# Side-chain replacements in a minibinder against a Micrococcales cytoplasmic protein

The binder covered a largely hydrophobic surface on its target, a cytoplasmic protein from Micrococcales, where strands and neighbouring loops presented aliphatic and aromatic side chains. All structures and binding effects here were computed rather than measured, and may be mistaken.

Target sequence: MVSEDPLVTNPDRYSLLFENEFVRVLDYLDAPGDETSPHEHPNSVMITLTAFHRLLQSGDAEREVALPAGIATWLPAQRHAGRNVGETPTHTIFVELKGVAAGAPDAAAIGPQATIT

Starting binder, 78 residues: QSERERNRRVVAVFIAALRELLARGAPEMAERLLGALVDLIKDDPEARRKARDVLREVRRFFRERGDTAFDAVLDEFQ

A model of the two together, with the target as the first chain:
């Protein structure tokens, strides 16, 4: 089995903040132009600490995501890679759910879902 | 205490995440994050105070769904 755990595939971008039997919390930080290797996220809540602009890719599909700082949004389980295409660092927190709540990667999912305004 | 300070930063993240799960109407996911939050704050009075409001929101969320199983635990943190 090949691991696609963000901490294994992208150890220079992701670091572990907290983990217990229910959740794992990751810190993600990059700079303009930085890229990640493909990796998987379980179902998670993604929290933006800075505004950012990223290009996400999953297989042949891609999606451009620009989000403001200070929001929480749902990130469905997915496999993706990304690149910072903005002018500021990307700094986000992922609260990953464990167990049955972790879900399974959905090939159609690329990036977070919009939350209500 | 480096560990306690890190845990308090995580508490703020958990509060934000828990509110998102409540807004989604996702009781099973909210329950998991509630368990993690309670475990993290139980021995830290400042963290318990910071989480008080979201724990009231959680109690209301479950009560509105007819689930009072968490009332005793959540009342302990009021």
């Amino acid at each position: 089995m090949v691991s696609e755990d963000p901490l294994v595939t992208n150890p220079d971008r992701y670091s572990l903040l907290f983990e217990n039997e229910f959740v794992r919390v990751l810190d993600y930080l990059d700079a303009p132009g930085d890229e990640t290797s493909p990796h998987e996220h379980p179902n998670s809540v993604m929290i933006t600490l800075t505004a950012f602009h990223r290009l996400l890719q999953s297989g042949d599909a891609e999606r451009e995501v620009a989000l403001p700082a200070g929001i929480a949004t749902w990130l469905p389980a997915q496999r993706h890679a990304g690149r910072n295409v903005g002018e500021t660092p990307t700094h986000t927190i992922f609260v990953e759910l464990k167990g049955v709540a972790a879900g399974a990667p959905d090939a159609a999912a690329i990036g977070p879902q919009a939350t209500i305004t | 205490q480096s560990e306690r300070e890190r845990n308090r930063r995580v508490v703020a993240v958990f509060i934000a995440a828990l509110r998102e799960l409540l807004a989604r109407g996702a009781p099973e996911m909210a329950e998991r994050l509630l368990g993690a939050l309670v475990d993290l704050i139980k021995d830290d009075p400042e963290a318990r105070r910071k989480a008080r409001d979201v724990l009231r929101e959680v109690r209301r969320f479950f009560r509105e769904r007819g689930d009072t199983a968490f009332d005793a635990v959540l009342d302990e943190f009021q």

On the binder's first helix, V10 and F14 lay against target F18, with F14 also reaching V23 and V25. Binder V13 met target I47 and I93, while A17, E20 and L21 gathered around target V45. Binder L21 and R24 touched target W74. From the second helix, M29 met target W74 and L97, A36 met F22 and V23, and L40 met F18.

1. The F14Y+R24M mutant was predicted to be a worse binder than the starting design. Binder F14 had sat among target F18, V23 and V25, and R24 had rested on target W74 while hydrogen-bonding to Q113. The mutant could not be placed reliably. Burying a hydroxyl among nonpolar groups may have been costly, as may losing the hydrogen bond.

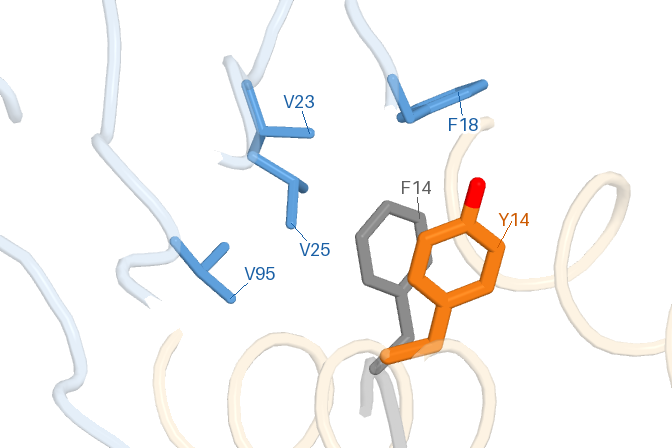
F14Y beside target F18, V23, V25 and V95, with the old side chain gray, the new one orange and target residues blue. Dashes in these pictures mark polar contacts in a single prediction; the description keeps to bonds found in a majority of the models.

2. There was reason to expect that R24M alone made binding weaker than in the starting design. No dependable pose emerged. Methionine can lie against a ring such as target W74, but it lacks arginine's charge and cannot donate a hydrogen bond to Q113, which suggests that the polar end of binder R24 mattered.

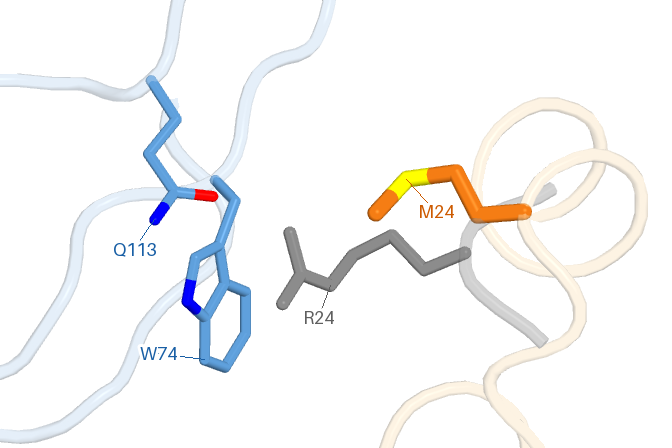
R24M beside target W74 and Q113.

3. In the predictions, E20R+R24A looked like a worse binder than the starting design. Binder E20 had lain against target V45, A72 and T73. Arginine lengthened that side chain and reversed its charge, while alanine at 24 was probably too short to reach target W74 or Q113. The new contacts were uncertain, and either replacement could have been responsible.

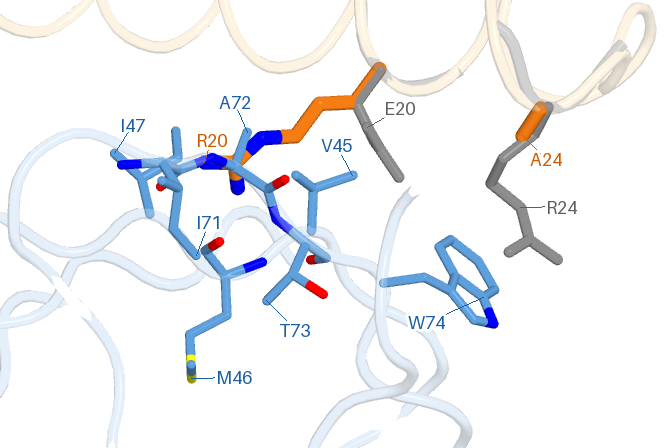
E20R+R24A laid onto the earlier design's pose, near target V45, A72, T73 and W74.

4. Swapped into the starting design, L21F+A36E impaired modelled binding. Binder L21 had fitted against target V45 and W74, and A36 against target F22 and V23. The mutant's position was unresolved, but phenylalanine may have crowded the first site, and glutamate may have pushed a charge into the nonpolar second one.

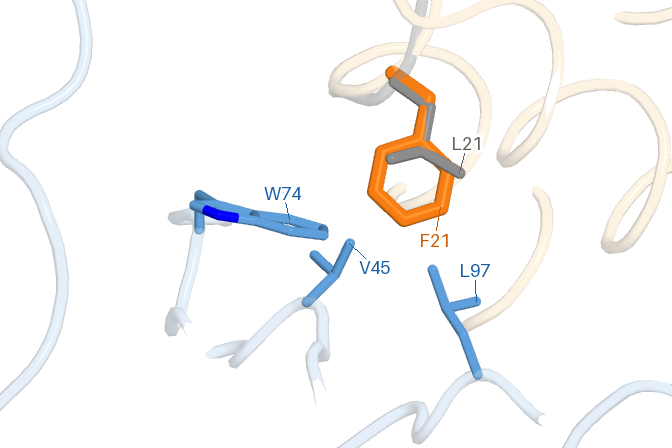
L21F laid onto the earlier design's pose, near target V45, W74 and L97.

5. Predicted affinity after V10W+A17M stood below that of the starting design. Binder V10 had touched target F18, and A17 had faced target V45 and V95. Both replacements added considerable bulk, which could have held the helix away from the strands, although there was no trustworthy pose to confirm it.

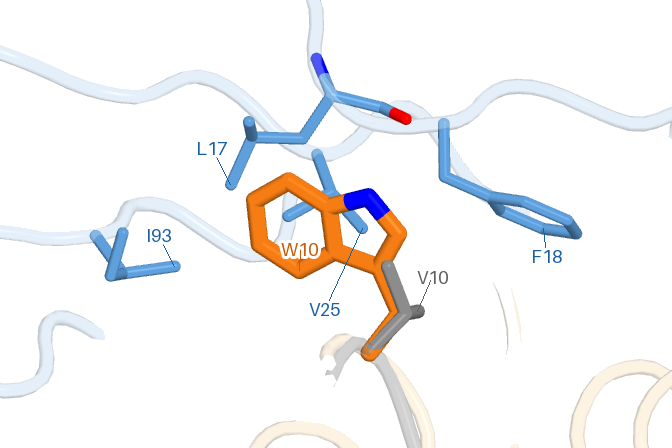
V10W superimposed on the earlier design's pose, with target L17, F18, V25 and I93.

6. The F14W+E20F mutant was computed to bind the target less well than the starting design. Neither new ring could be located with confidence. Tryptophan may have outgrown the space by target F18, V23 and V25, or phenylalanine may have fitted poorly where glutamate had met target V45, A72 and T73.

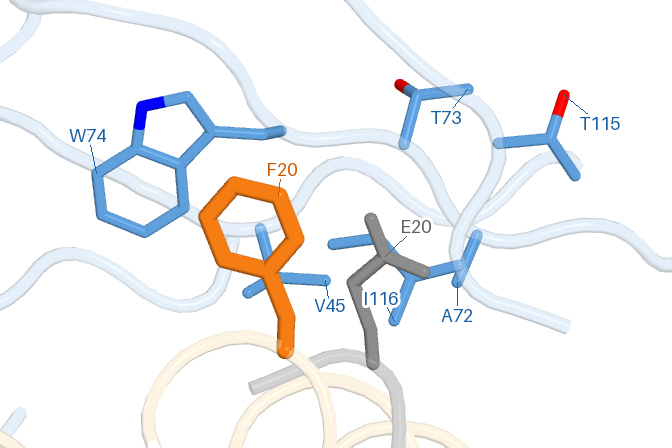
E20F beside target V45, A72, T73 and W74.

7. E20I+R24Y was expected to weaken binding relative to the starting design. The bound arrangement remained unclear. In principle isoleucine suits target V45 and tyrosine can stack on W74, but their shapes may not have reproduced the packing of binder E20 or the hydrogen bond from R24 to target Q113.

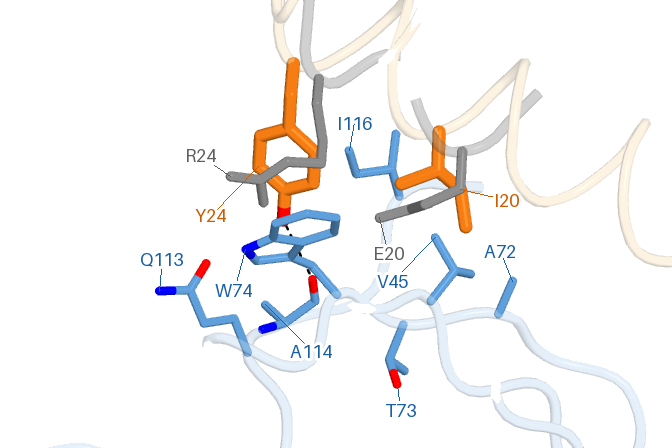
E20I+R24Y with target V45, A72, W74 and Q113.

8. The R6Q+R32L mutant looked, as modelled, like a poorer binder than the starting design. Both arginines had been peripheral: binder R6 grazed target L17, and R32 only brushed target F22, K98, V100 and A101. These slight contacts did not explain the decline, and the mutant gave no reliable pose.

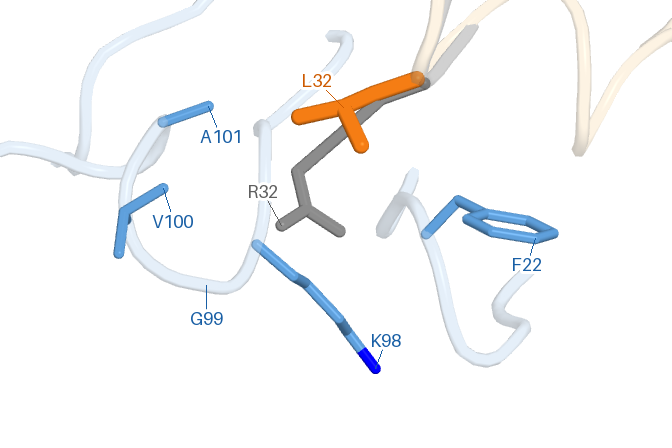
R32L laid onto the earlier design's pose, near target F22, K98, V100 and A101.

9. Introduced into the starting design, R6S+R32M left predicted binding about the same. Binder S6 made no lasting contact, whereas M32 settled against target F22, which arginine had only skimmed. A small gain there may have offset a small loss at position 6, or neither mattered much. The starting design was retained.

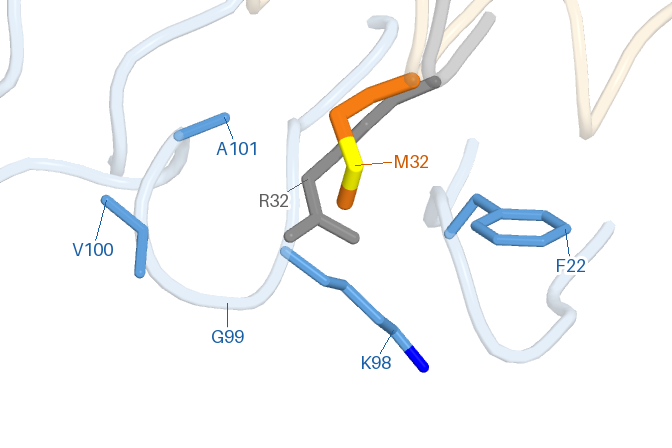
R32M beside target F22, K98, V100 and A101.

10. Computed affinity after V10I+R32V stood far above that of the starting design. Binder I10 kept the contact with target F18, V32 packed against target F22, and the unchanged R6 gained a hydrogen bond to the backbone of target L17. Modest extra bulk at 10 and a compact nonpolar group at 32 may have improved the fit, but neither was tested alone. Hydrophobicity at 32 was not a full explanation, given the leucine and methionine mutants. Both replacements were carried forward.

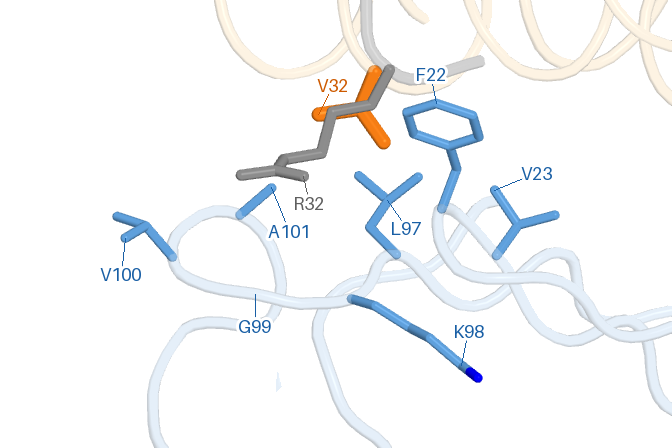
R32V with target F22, V23, L97 and K98.

11. The F14M+A17V mutant was predicted to be a far worse binder than the best design so far. Binder F14 had contacted target F18, V23, V25 and now V95, while A17 lay against V45 and V95. With no credible pose, the cause could only be inferred: methionine gave up the ring's broad surface, and branched valine may have needed more room than alanine.

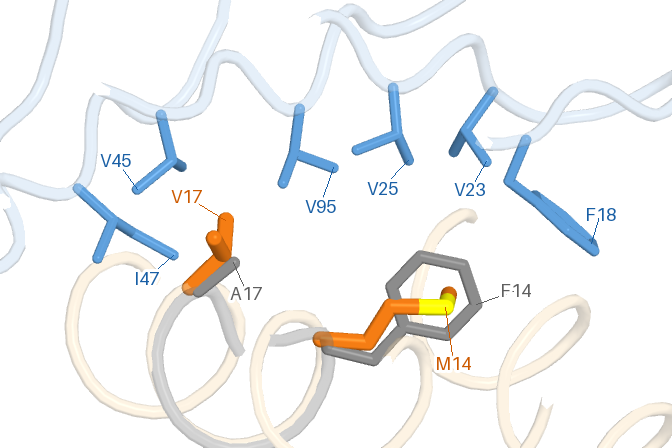
F14M+A17V laid onto the earlier design's pose, among target F18, V23, V25, V45 and V95.

12. There was reason to expect much weaker binding from V13F+E20K than from the best design so far. Binder V13 had nestled against target I47 and I93, where a ring may have been too large. Lysine reversed the charge beside target V45, A72 and T73. The new contacts could not be established, nor the two effects separated.

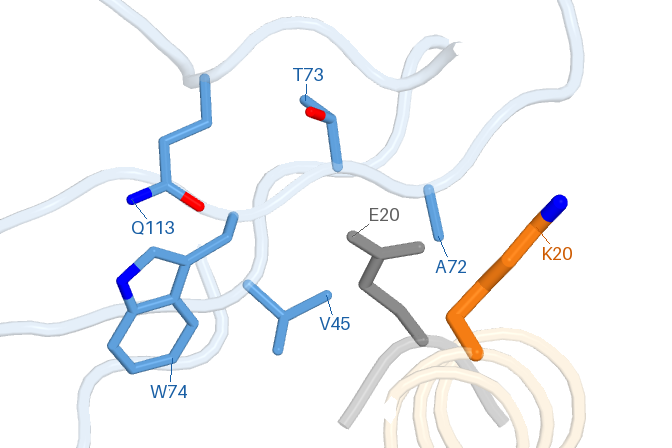
E20K beside target V45, A72, T73 and W74.

13. F14W alone looked like a far worse binder in the predictions than the best design so far. Although the mutant's placement was uncertain, it isolated position 14 and indicated that an aromatic ring was not sufficient. The site formed by target F18, V23, V25 and V95 seemed to match the size and shape of phenylalanine.

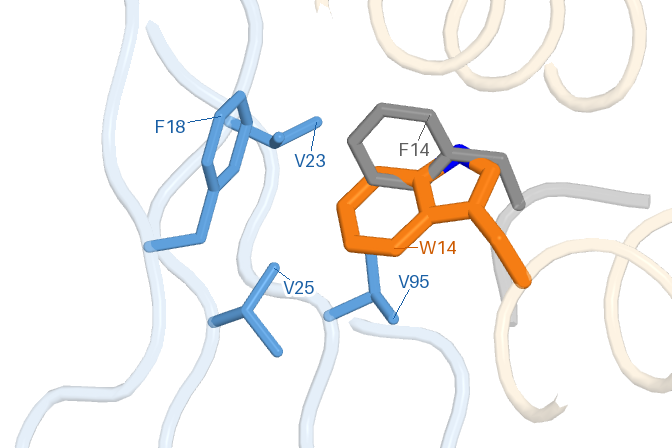
F14W among target F18, V23, V25 and V95.

14. Swapped into the best design so far, E20P severely impaired modelled binding. Binder P20 still touched target A72 but lost glutamate's contacts with V45 and T73. Proline also lacks the backbone hydrogen that a helix needs, so it may have distorted the segment carrying much of the interface.

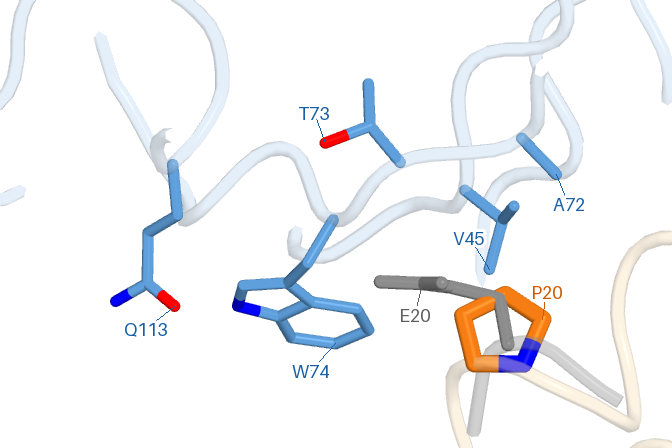
E20P with target V45, A72, T73 and W74.

15. Predicted affinity after E20S+L21E fell far below that of the best design so far. No convincing pose was obtained. Serine probably covered less of target V45, A72 and T73, while glutamate put a charge where leucine had met target V45 and W74, a setting likely to deprive it of water.

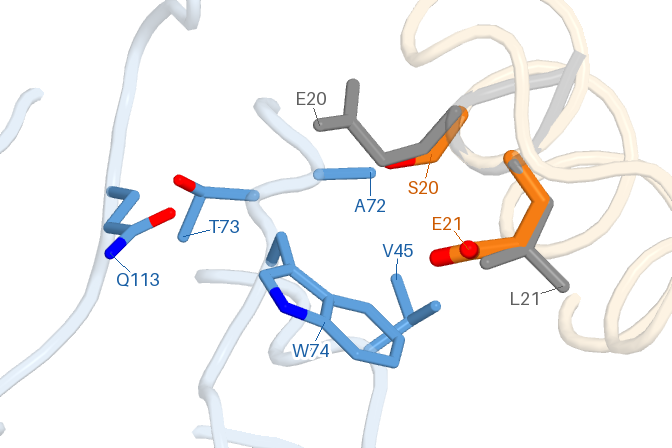
E20S+L21E superimposed on the earlier design's pose, near target V45, A72, T73 and W74.

16. The A26M mutant was computed to be a better binder than the best design so far. In the binder's loop, A26 had made no consistent contact, but M26 reached target W74, and binder M29 gained a contact with target A101. The long, flexible side chain probably covered more of the tryptophan ring without crowding its neighbours. A26M was kept.

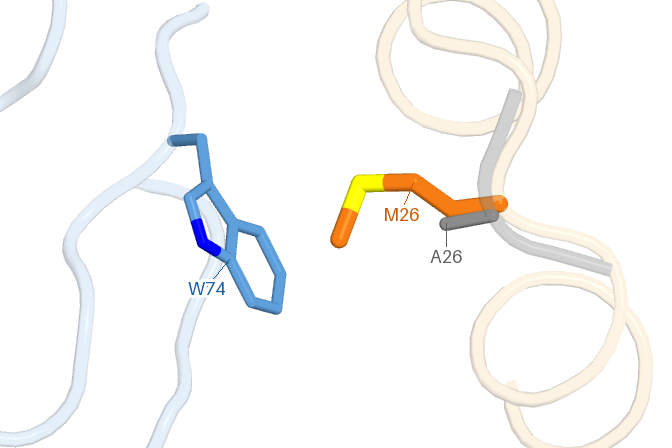
A26M beside target W74.

17. A16I+M29E was expected to strengthen binding over the best design so far. Binder A16 had only grazed target I47 and A72, whereas I16 packed against I47. Binder E29 kept methionine's contacts with target W74 and L97, presumably through its methylene groups, but lost A101. Added nonpolar contact at 16 was a plausible contributor, though neither replacement was isolated. Both were kept.

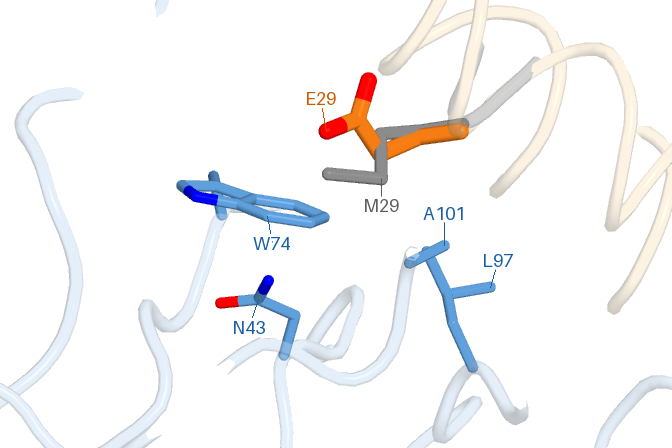
M29E with target N43, W74, L97 and A101.

The best design overall carried V10I+A16I+A26M+M29E+R32V. It had a confidently modelled interface and was predicted to bind far better than the starting design.

Final binder: QSERERNRRIVAVFIIALRELLARGMPEEAEVLLGALVDLIKDDPEARRKARDVLREVRRFFRERGDTAFDAVLDEFQ

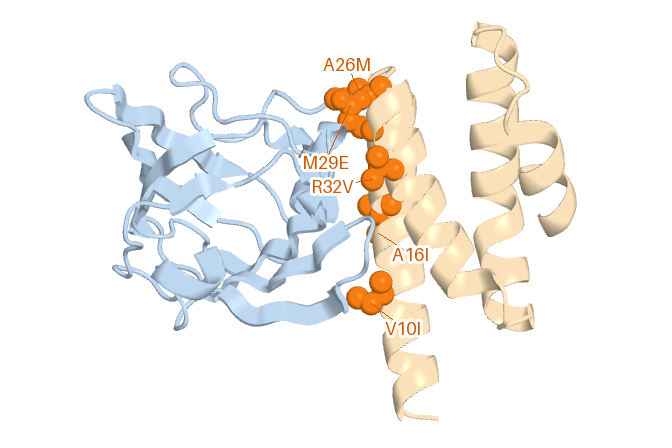
The whole final complex, with the target pale blue, the binder pale orange and side chains that differ from the start as orange spheres.

For this target, the predictions favored a closely fitted nonpolar face on the binder's first helix: phenylalanine at 14 against target F18, V23, V25 and V95, alanine at 17 against V45 and V95, and medium aliphatic residues at 10, 13 and 21. They also favored keeping binder E20 over target V45, A72 and T73, and arginine at 24. In the final model, that arginine lay against target W74 and I116 and hydrogen-bonded to Q113 and the backbone of A114. Binder A36 and L40 completed the cover of target F22, V23 and F18.

Predicted gains came with new nonpolar contacts from positions that had made little or none: methionine at 26 on target W74 and, within paired replacements, isoleucine at 16 on I47 and valine at 32 on F22. Glutamate was accommodated at binder position 29. The clearest things to avoid were tryptophan at 14, proline at 20 and methionine at 24, each tested alone. With less certainty, paired replacements also argued against large rings at 10, 13 or 21, extra bulk at 17, positive charge at 20, and negative charge at 21 or 36.